Researcher: What is the target, and where does the binder sit? I have these two sequences.
Target, UPF0301 protein CFH34_01088 from Alphaproteobacteria, possibly one domain of it: MISKNKNNNYFSLEGKFLIASPNMLDSRFSEALIYMISDDTEGSMGIIVNKPALNLDLESFFNNFSKIKKPTNSEYPIHYGGPVEFNKGFILHTNDYETPEEKTFLKNNLVLSSNSRILNDLSTGNGPSKFIVVIGYAGWYSNQLAEELKQNSWLVANMNKKILFSKNYRLKWKNALKSIGIEEQHLQHFKFSNYSGSA
Starting binder, a minibinder of 81 residues: MRRRLSPEIEEALEEFERAFDKYLELEYEAKQNPELRKQVEEYGKTATKALLKFMKAMKEQGLNIFDFEDFDELRRRFRRR

Predicted complex (target, then binder):
Amino acid sequence: MISKNKNNNYFSLEGKFLIASPNMLDSRFSEALIYMISDDTEGSMGIIVNKPALNLDLESFFNNFSKIKKPTNSEYPIHYGGPVEFNKGFILHTNDYETPEEKTFLKNNLVLSSNSRILNDLSTGNGPSKFIVVIGYAGWYSNQLAEELKQNSWLVANMNKKILFSKNYRLKWKNALKSIGIEEQHLQHFKFSNYSGSA
Amino acid sequence: MRRRLSPEIEEALEEFERAFDKYLELEYEAKQNPELRKQVEEYGKTATKALLKFMKAMKEQGLNIFDFEDFDELRRRFRRR
């Protein structure tokens, strides 16, 4: 169990994975893998990176871009990033994309963007080399994440870009667990021990 | 400003939230009852349709869900909830 230090040494989870415990009862986070964008004493924010919306892909956005006859990346799914602010879409991507548009630099040399220009550039092959498009995000109020960690609702892992950007979305959660030594035979052990809330 | 949406957009967003919550609930239950997999797929399609309807409502009112705000303002807005 990872606990935040209360003796003036705040231990930020920014840039880490949060892995929903196998016994997570909140269906919004069942088997979720979250990349943490911010984490401080006033609250935390993250993006679910392994829950694609079925039958929804970038093609639905590209229909509004009439410049391109044969768009690339049109088959990439749009993901449920979390329950907060469904009116906001974001692109989490690698830091190999130049643009005058505003963007937010994250840990692990990643970038968070939200503008129509990056969608157009993705359709032409001029976007970042790796990306995840999400709608909404996950949030925790002050002390909420710390309490959920104490209750074993989440496990923490270092970010791994191979896991983060894998196109095998269903395996991301299991592979993140493997990265901290938890194998499939251990998963049955968690089914009855924890209850979790979410932001 | 970013926290206030028209009633039409709010209704579409609520429809999506309800449909996706139901889809996630069924997906969770299907782990213990594989016969629910068809219903999971059906509600997944329902949630996707609702999301597309929400996105269309946003566009019809001149709004873009990919309209990046200052990230610090997004954090402040969440903290005020």

Modeller: The site is a largely greasy surface with charged edges. The binder's helix 1 lies along the target's Y80 and F86 and reaches R28 to E31. Helix 2 covers the target's L54, L56 and F61. The loop after it pairs backbone to backbone with the target's G89 and S114, while F66 on that loop enters a pocket lined by the target's F61, F90, L119 and V133. Helix 3 lies over the target's I37, M45, L112 and W140. The structures are modelled, and whether each mutation helps or hurts binding is likewise a computed prediction that no experiment has checked.

Researcher: Round one changes helix 2: T to S at position 48, L to F at position 52 and F to L at position 54. What happens?

Modeller: Predicted binding is much weaker, so the reference stays. Before, T48 hydrogen-bonds to the backbone of the target's L54, L52 sits against L56 and F54 against N87. The variant has no trustworthy modelled placement, so its new contacts are unknown. Perhaps the larger ring at 52 crowds L56, but the three mutations can't be separated.

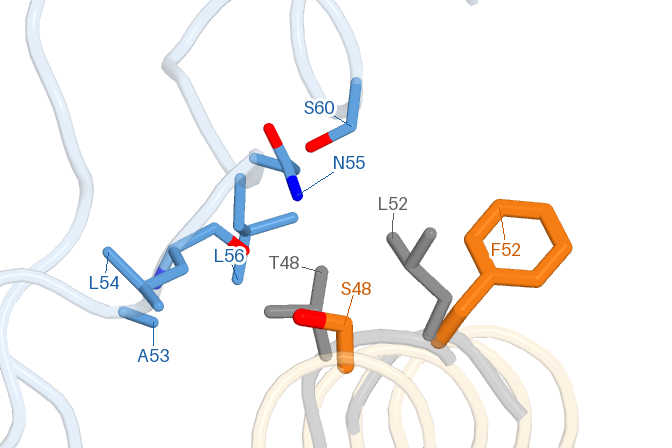
T to S at position 48 and L to F at position 52, laid onto the earlier pose, with old side chains gray, new ones orange and the target's A53, L54, N55, L56 and S60 blue. Throughout, dashed lines are the polar contacts of just the one model drawn; the text counts only contacts that most of the models share.

Researcher: Round two: M to L at position 55 in helix 2, I to Y at position 65 in the loop, and R to Y at position 81 near the end of the chain?

Modeller: It is a poorer predicted binder, and the reference is unchanged. M55 normally covers the target's F61, I65 nestles among F61, N87 and I135, and R81 lies on Y141. Again the variant's pose can't be trusted. Tyrosine is bulkier and more polar than isoleucine, which may suit that greasy spot badly.

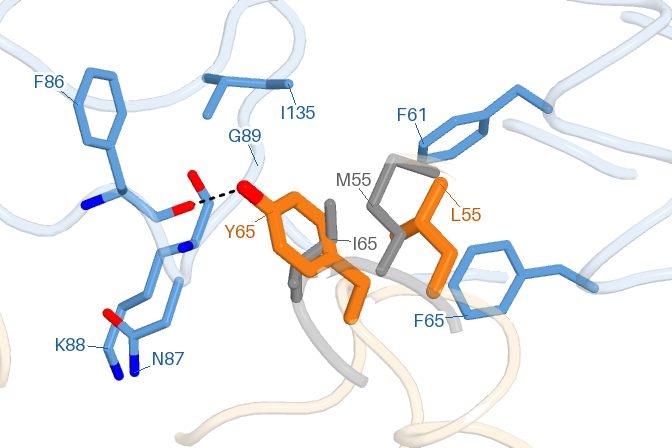
I to Y at position 65 and M to L at position 55, near the target's F61, F65, F86, N87, K88, G89 and I135.

Researcher: Round three: K to Q at position 31 in helix 1, K to Q at position 59 in helix 2, and F to H at position 66 in the loop?

Modeller: The trio is expected to reduce affinity sharply, and the reference holds. K31 forms a salt bridge with the target's E31, K59 hydrogen-bonds to N64, and F66 fills the greasy pocket. No reliable pose shows what replaces them. Glutamine has no charge to offer E31, and histidine is more polar than the pocket's lining, so either could contribute.

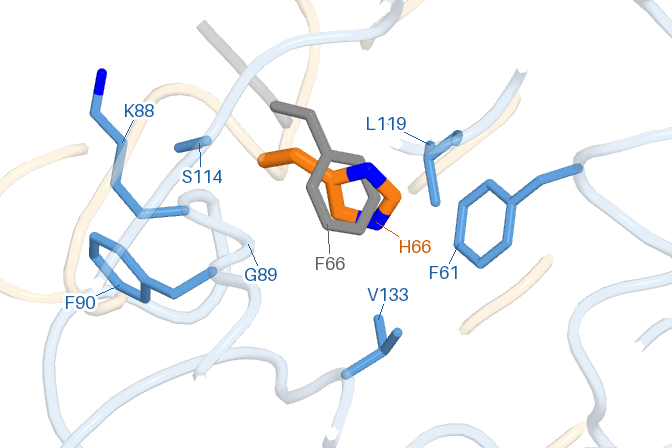
F to H at position 66, laid onto the earlier pose, near the target's F61, K88, G89, F90, S114, L119 and V133.

Researcher: Round four: L to F at position 13 in helix 1, F to I at position 78 in helix 3, and R to K at position 81?

Modeller: Predicted affinity is essentially level, so nothing is carried forward. F13 keeps the target's F86 and adds N87. I78 leaves V84, G139, W140 and Y141 for I37, M45 and T104, and K81 moves from Y141 to S38. One greasy patch seems to be traded for another, while T48 loses its hydrogen bond to L54's backbone.

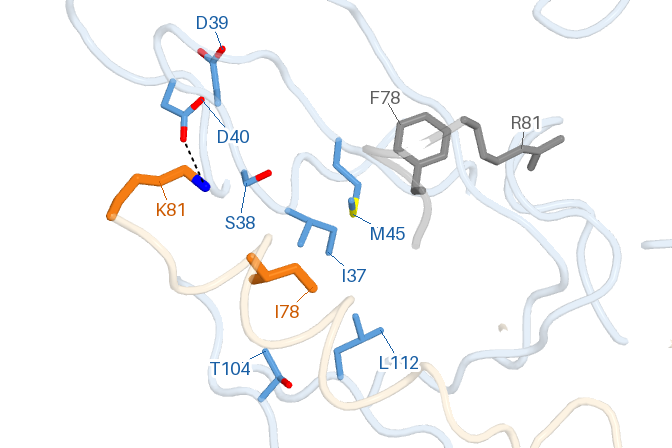
F to I at position 78 and R to K at position 81, with the old binder laid onto the new pose, near the target's I37, S38, D39, D40, M45, T104 and L112.

Researcher: Round five: F to Y at position 20 in helix 1, I to V at position 65 in the loop, and, in helix 3, L to T at position 74 and R to K at position 75?

Modeller: Predicted binding is far stronger, and all four mutations enter the reference. Y20 keeps the target's Y80 and adds F86. V65 retains its backbone pairing with G89. T74 gives up M45 and F90 but gains a hydrogen bond to K88, and K75 shifts from M45 to T104. Threonine's polar group plausibly helps beside K88, though the gain belongs to the set.

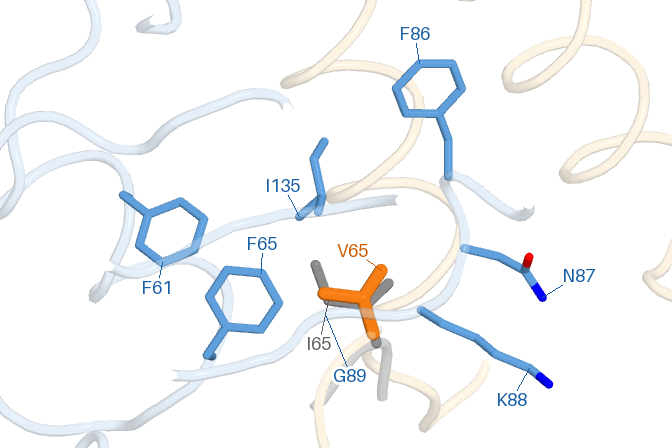
I to V at position 65, near the target's F61, F65, F86, N87, K88, G89 and I135.

Researcher: Round six, on that new reference: Y to L at position 28 in helix 1, L to I at position 51 and L to F at position 52 in helix 2, and F to L at position 78 in helix 3?

Modeller: This is a much poorer predicted binder, and the reference stays. The whole pose shifts. L28 only grazes the target's S30, where Y28 covers S27 and S30. I51 swaps Y80 and I135 for L56 and F86, F52 adds F65 to L56, and L78 trades G43 and S44 for M45 and L112. Losing tyrosine's broad ring may loosen helix 1, but the shift blurs any single cause.

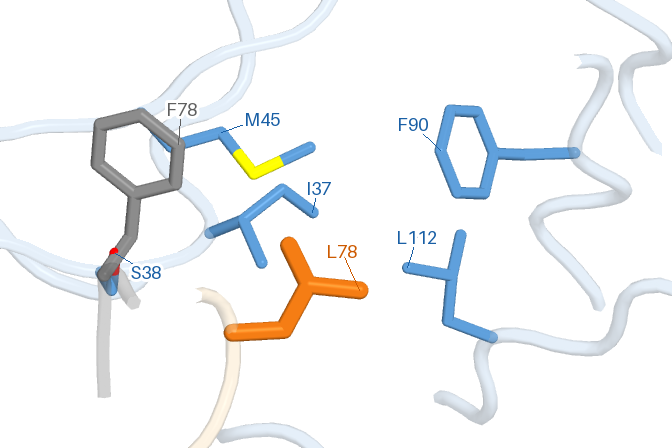
F to L at position 78, with the old binder laid onto the new pose, near the target's I37, S38, M45, F90 and L112.

Researcher: Round seven: L to K at position 13 in helix 1, K to R at position 56 in helix 2, R to N at position 77 in helix 3, and R to Y at position 81?

Modeller: No real change in predicted affinity, so the reference remains. K13 loses a faint touch on the target's F86, and N77 only brushes Y137. R56 gains a hydrogen bond to N64. Y81, previously free, lies on R28, P83 and V84, and its backbone hydrogen-bonds to R28. These gains may be offset by losses elsewhere, including K59's hydrogen bond to N63's backbone.

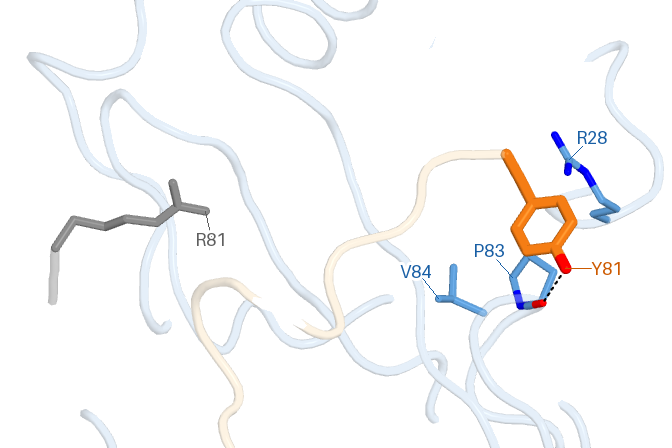
R to Y at position 81, with the old binder laid onto the new pose, near the target's R28, P83 and V84.

Researcher: Round eight: L to R at position 5 in the leading loop, and G to Y at position 44 and A to M at position 47 in helix 2?

Modeller: Predicted binding barely moves, and the reference is kept. R5 grazes the target's N87 just as L5 does. Y44 hydrogen-bonds to L54's backbone and M47 covers Y80, but T48 loses its own hydrogen bond to L54's backbone. One polar contact appears to replace another.

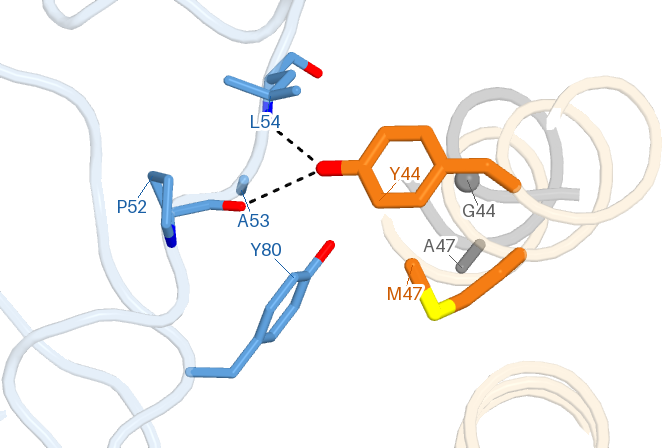
G to Y at position 44 and A to M at position 47, near the target's P52, A53, L54 and Y80.

Researcher: Round nine: F to Y at position 16 in helix 1, K to N at position 56 in helix 2, and V to F at position 65 in the loop?

Modeller: Predicted affinity decreases strongly, and the reference stands. Y16 keeps the target's F86 but loses Y80, and N56 loses its light touch on N64. F65 preserves the backbone pairing with G89 and gains I135, yet the pose shifts and Y20 leaves F86. Phenylalanine's extra bulk at 65 may be part of the problem.

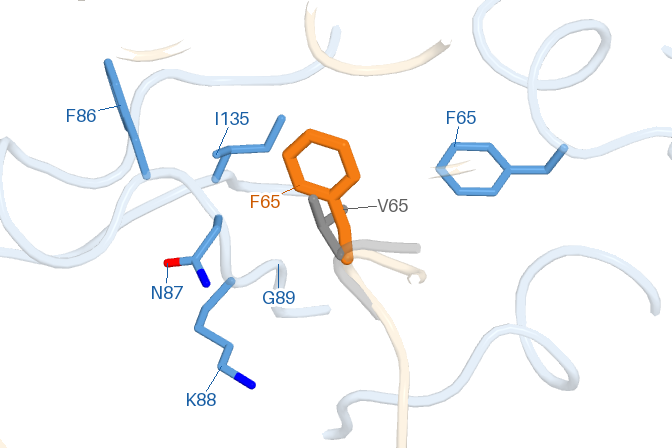
V to F at position 65, near the target's F65, F86, N87, K88, G89 and I135.

Researcher: Round ten: Y to L at position 20 in helix 1, F to R at position 66 and D to L at position 70 in the loop, and R to H at position 77 in helix 3?

Modeller: The set is expected to reduce affinity severely, so the reference is untouched. In it, Y20 covers the target's Y80 and F86, F66 fills the greasy pocket, D70 forms a salt bridge with K88, and R77 has no steady partner. The variant's pose is unreliable. A charged arginine is a poor match for the pocket, and leucine can't replace D70's charge.

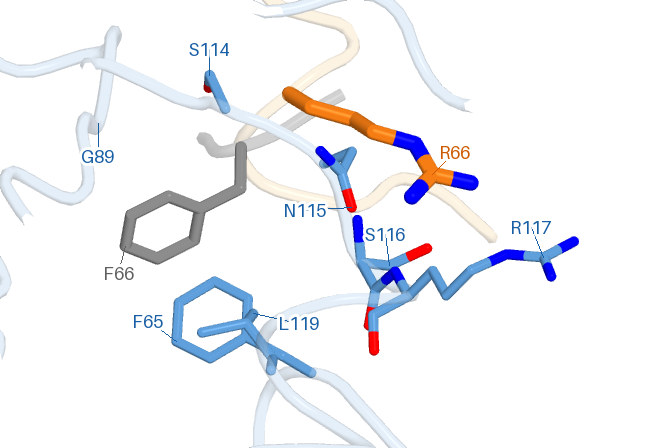
F to R at position 66, laid onto the earlier pose, near the target's F65, G89, S114, N115, S116, R117 and L119.

Researcher: Round eleven: L to A at position 24 in helix 1, L to I at position 52 in helix 2, and R to Q at position 81?

Modeller: Together they make a better predicted binder, and all three join the reference. A24 stays on the target's R28 and adds S27, I52 keeps L56, and Q81 settles on Y141. Y20 also reaches R28. There are losses too: K59 drops its hydrogen bond to N63's backbone, and D70 now sits near the like-charged E102. The contacts don't single out a cause.

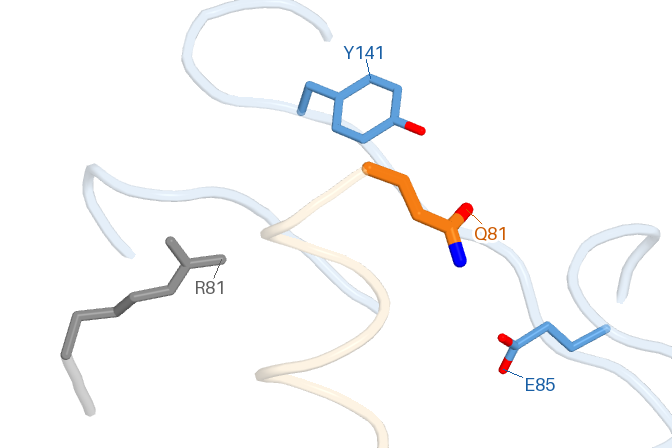
R to Q at position 81, with the old binder laid onto the new pose, near the target's E85 and Y141.

Researcher: Round twelve, on the updated reference: Y to W at position 20 and E to R at position 25 in helix 1, and N to R at position 64 in the loop?

Modeller: Predicted binding is far weaker, and the reference stays. W20 keeps the target's Y80 but loses R28 and F86. R25 still only grazes S27, while R64 gains a hydrogen bond to S116. F66 loses its backbone pairing with N115. Tryptophan's larger bulk may fit less well at 20, though it isn't tested alone.

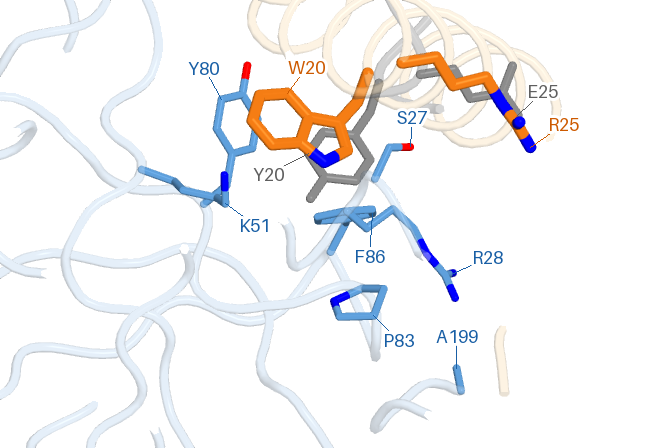
Y to W at position 20 and E to R at position 25, near the target's S27, R28, K51, Y80, P83, F86 and A199.

Researcher: Round thirteen: F to G at position 68 in the loop, and F to L at position 71 and R to D at position 77 in helix 3?

Modeller: Predicted affinity stays about where it is, so the reference does too. G68 leaves the target's K88 but pairs backbone to backbone with S114. L71 keeps I37 and M45, exchanging F90 and L112 for T104. D77 swaps R77's salt bridge with E85 for one with K88, and now sits near E85's like charge. Leucine is still greasy, which may be why 71 tolerates it.

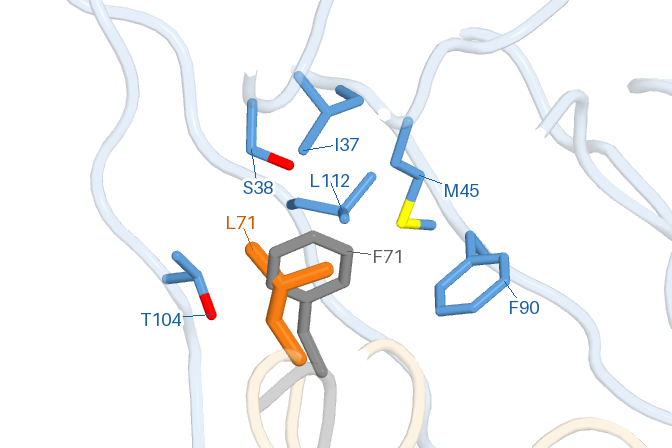
F to L at position 71, near the target's I37, S38, M45, F90, T104 and L112.

Researcher: Round fourteen: K to I at position 31 in helix 1, N to K at position 64 in the loop, and T to A at position 74 and K to I at position 75 in helix 3?

Modeller: It is a far poorer predicted binder, and the reference holds. K31 forms the salt bridge with the target's E31, N64 brushes S116, T74 rests on Y137 and K75 on M45. The variant's placement can't be trusted. Isoleucine has no charge for E31, a likely cost, but the other three mutations may matter as well.

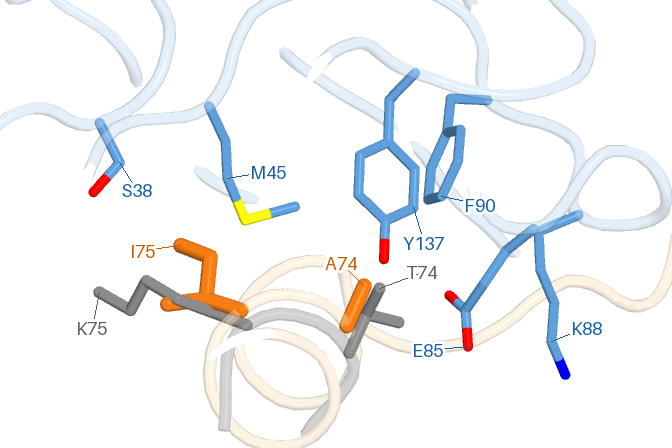
T to A at position 74 and K to I at position 75, near the target's S38, M45, E85, K88, F90 and Y137.

Researcher: Round fifteen: F to H at position 16 in helix 1, and T to V at position 48 and K to Q at position 59 in helix 2?

Modeller: Predicted affinity drops heavily, leaving the reference as it is. H16 still touches the target's Y80 and F86, and Q59 hydrogen-bonds to F65's backbone. V48 gains greasy contact with A53 and L56 but loses T48's hydrogen bond to L54's backbone. Valine's side chain has no polar group to make one, which may explain part of the drop.

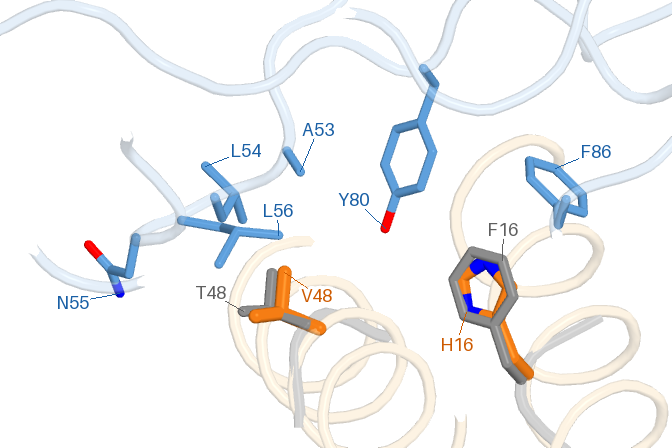
T to V at position 48 and F to H at position 16, near the target's A53, L54, N55, L56, Y80 and F86.

Researcher: Which design is the overall best?

Modeller: The one from round eleven, carrying Y20, A24, I52, V65, T74, K75 and Q81. It is predicted to bind far more strongly than the start.
Best binder: MRRRLSPEIEEALEEFERAYDKYAELEYEAKQNPELRKQVEEYGKTATKALIKFMKAMKEQGLNVFDFEDFDETKRRFRRQ

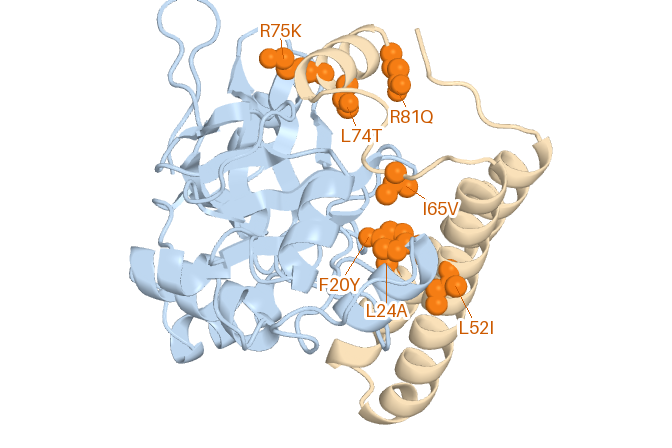
The whole complex, with the target pale blue, the binder pale orange and the side chains that differ from the start as orange spheres.

Researcher: So what does this target want from a binder?

Modeller: The predictions favor a greasy aromatic at 66, filling the pocket between the target's F61, F90, L119 and V133; both sets with a polar or charged replacement there do far worse. They favor aromatics at 16 and 20 against Y80 and F86, with tyrosine in the best design at 20, while the sets with leucine or tryptophan there fall well behind.

At 65, a compact valine beside G89 looks safer than tyrosine or phenylalanine. At 52, isoleucine or leucine suits L56, and both sets with phenylalanine lose. A threonine at 48 can hydrogen-bond to L54's backbone, and a lysine at 31 can pair with E31; sets that replace either one do badly. Helix 3 wants greasy side chains at 71 and 78 over I37, M45 and W140, though leucine at 78 appears in a losing set. Positions 13, 77 and 81 look more forgiving.

Avoid putting charge into the greasy pocket, bulk at 65, or a side chain that can't answer E31's charge. Most mutations are tested in groups, so these are leanings, not isolated effects.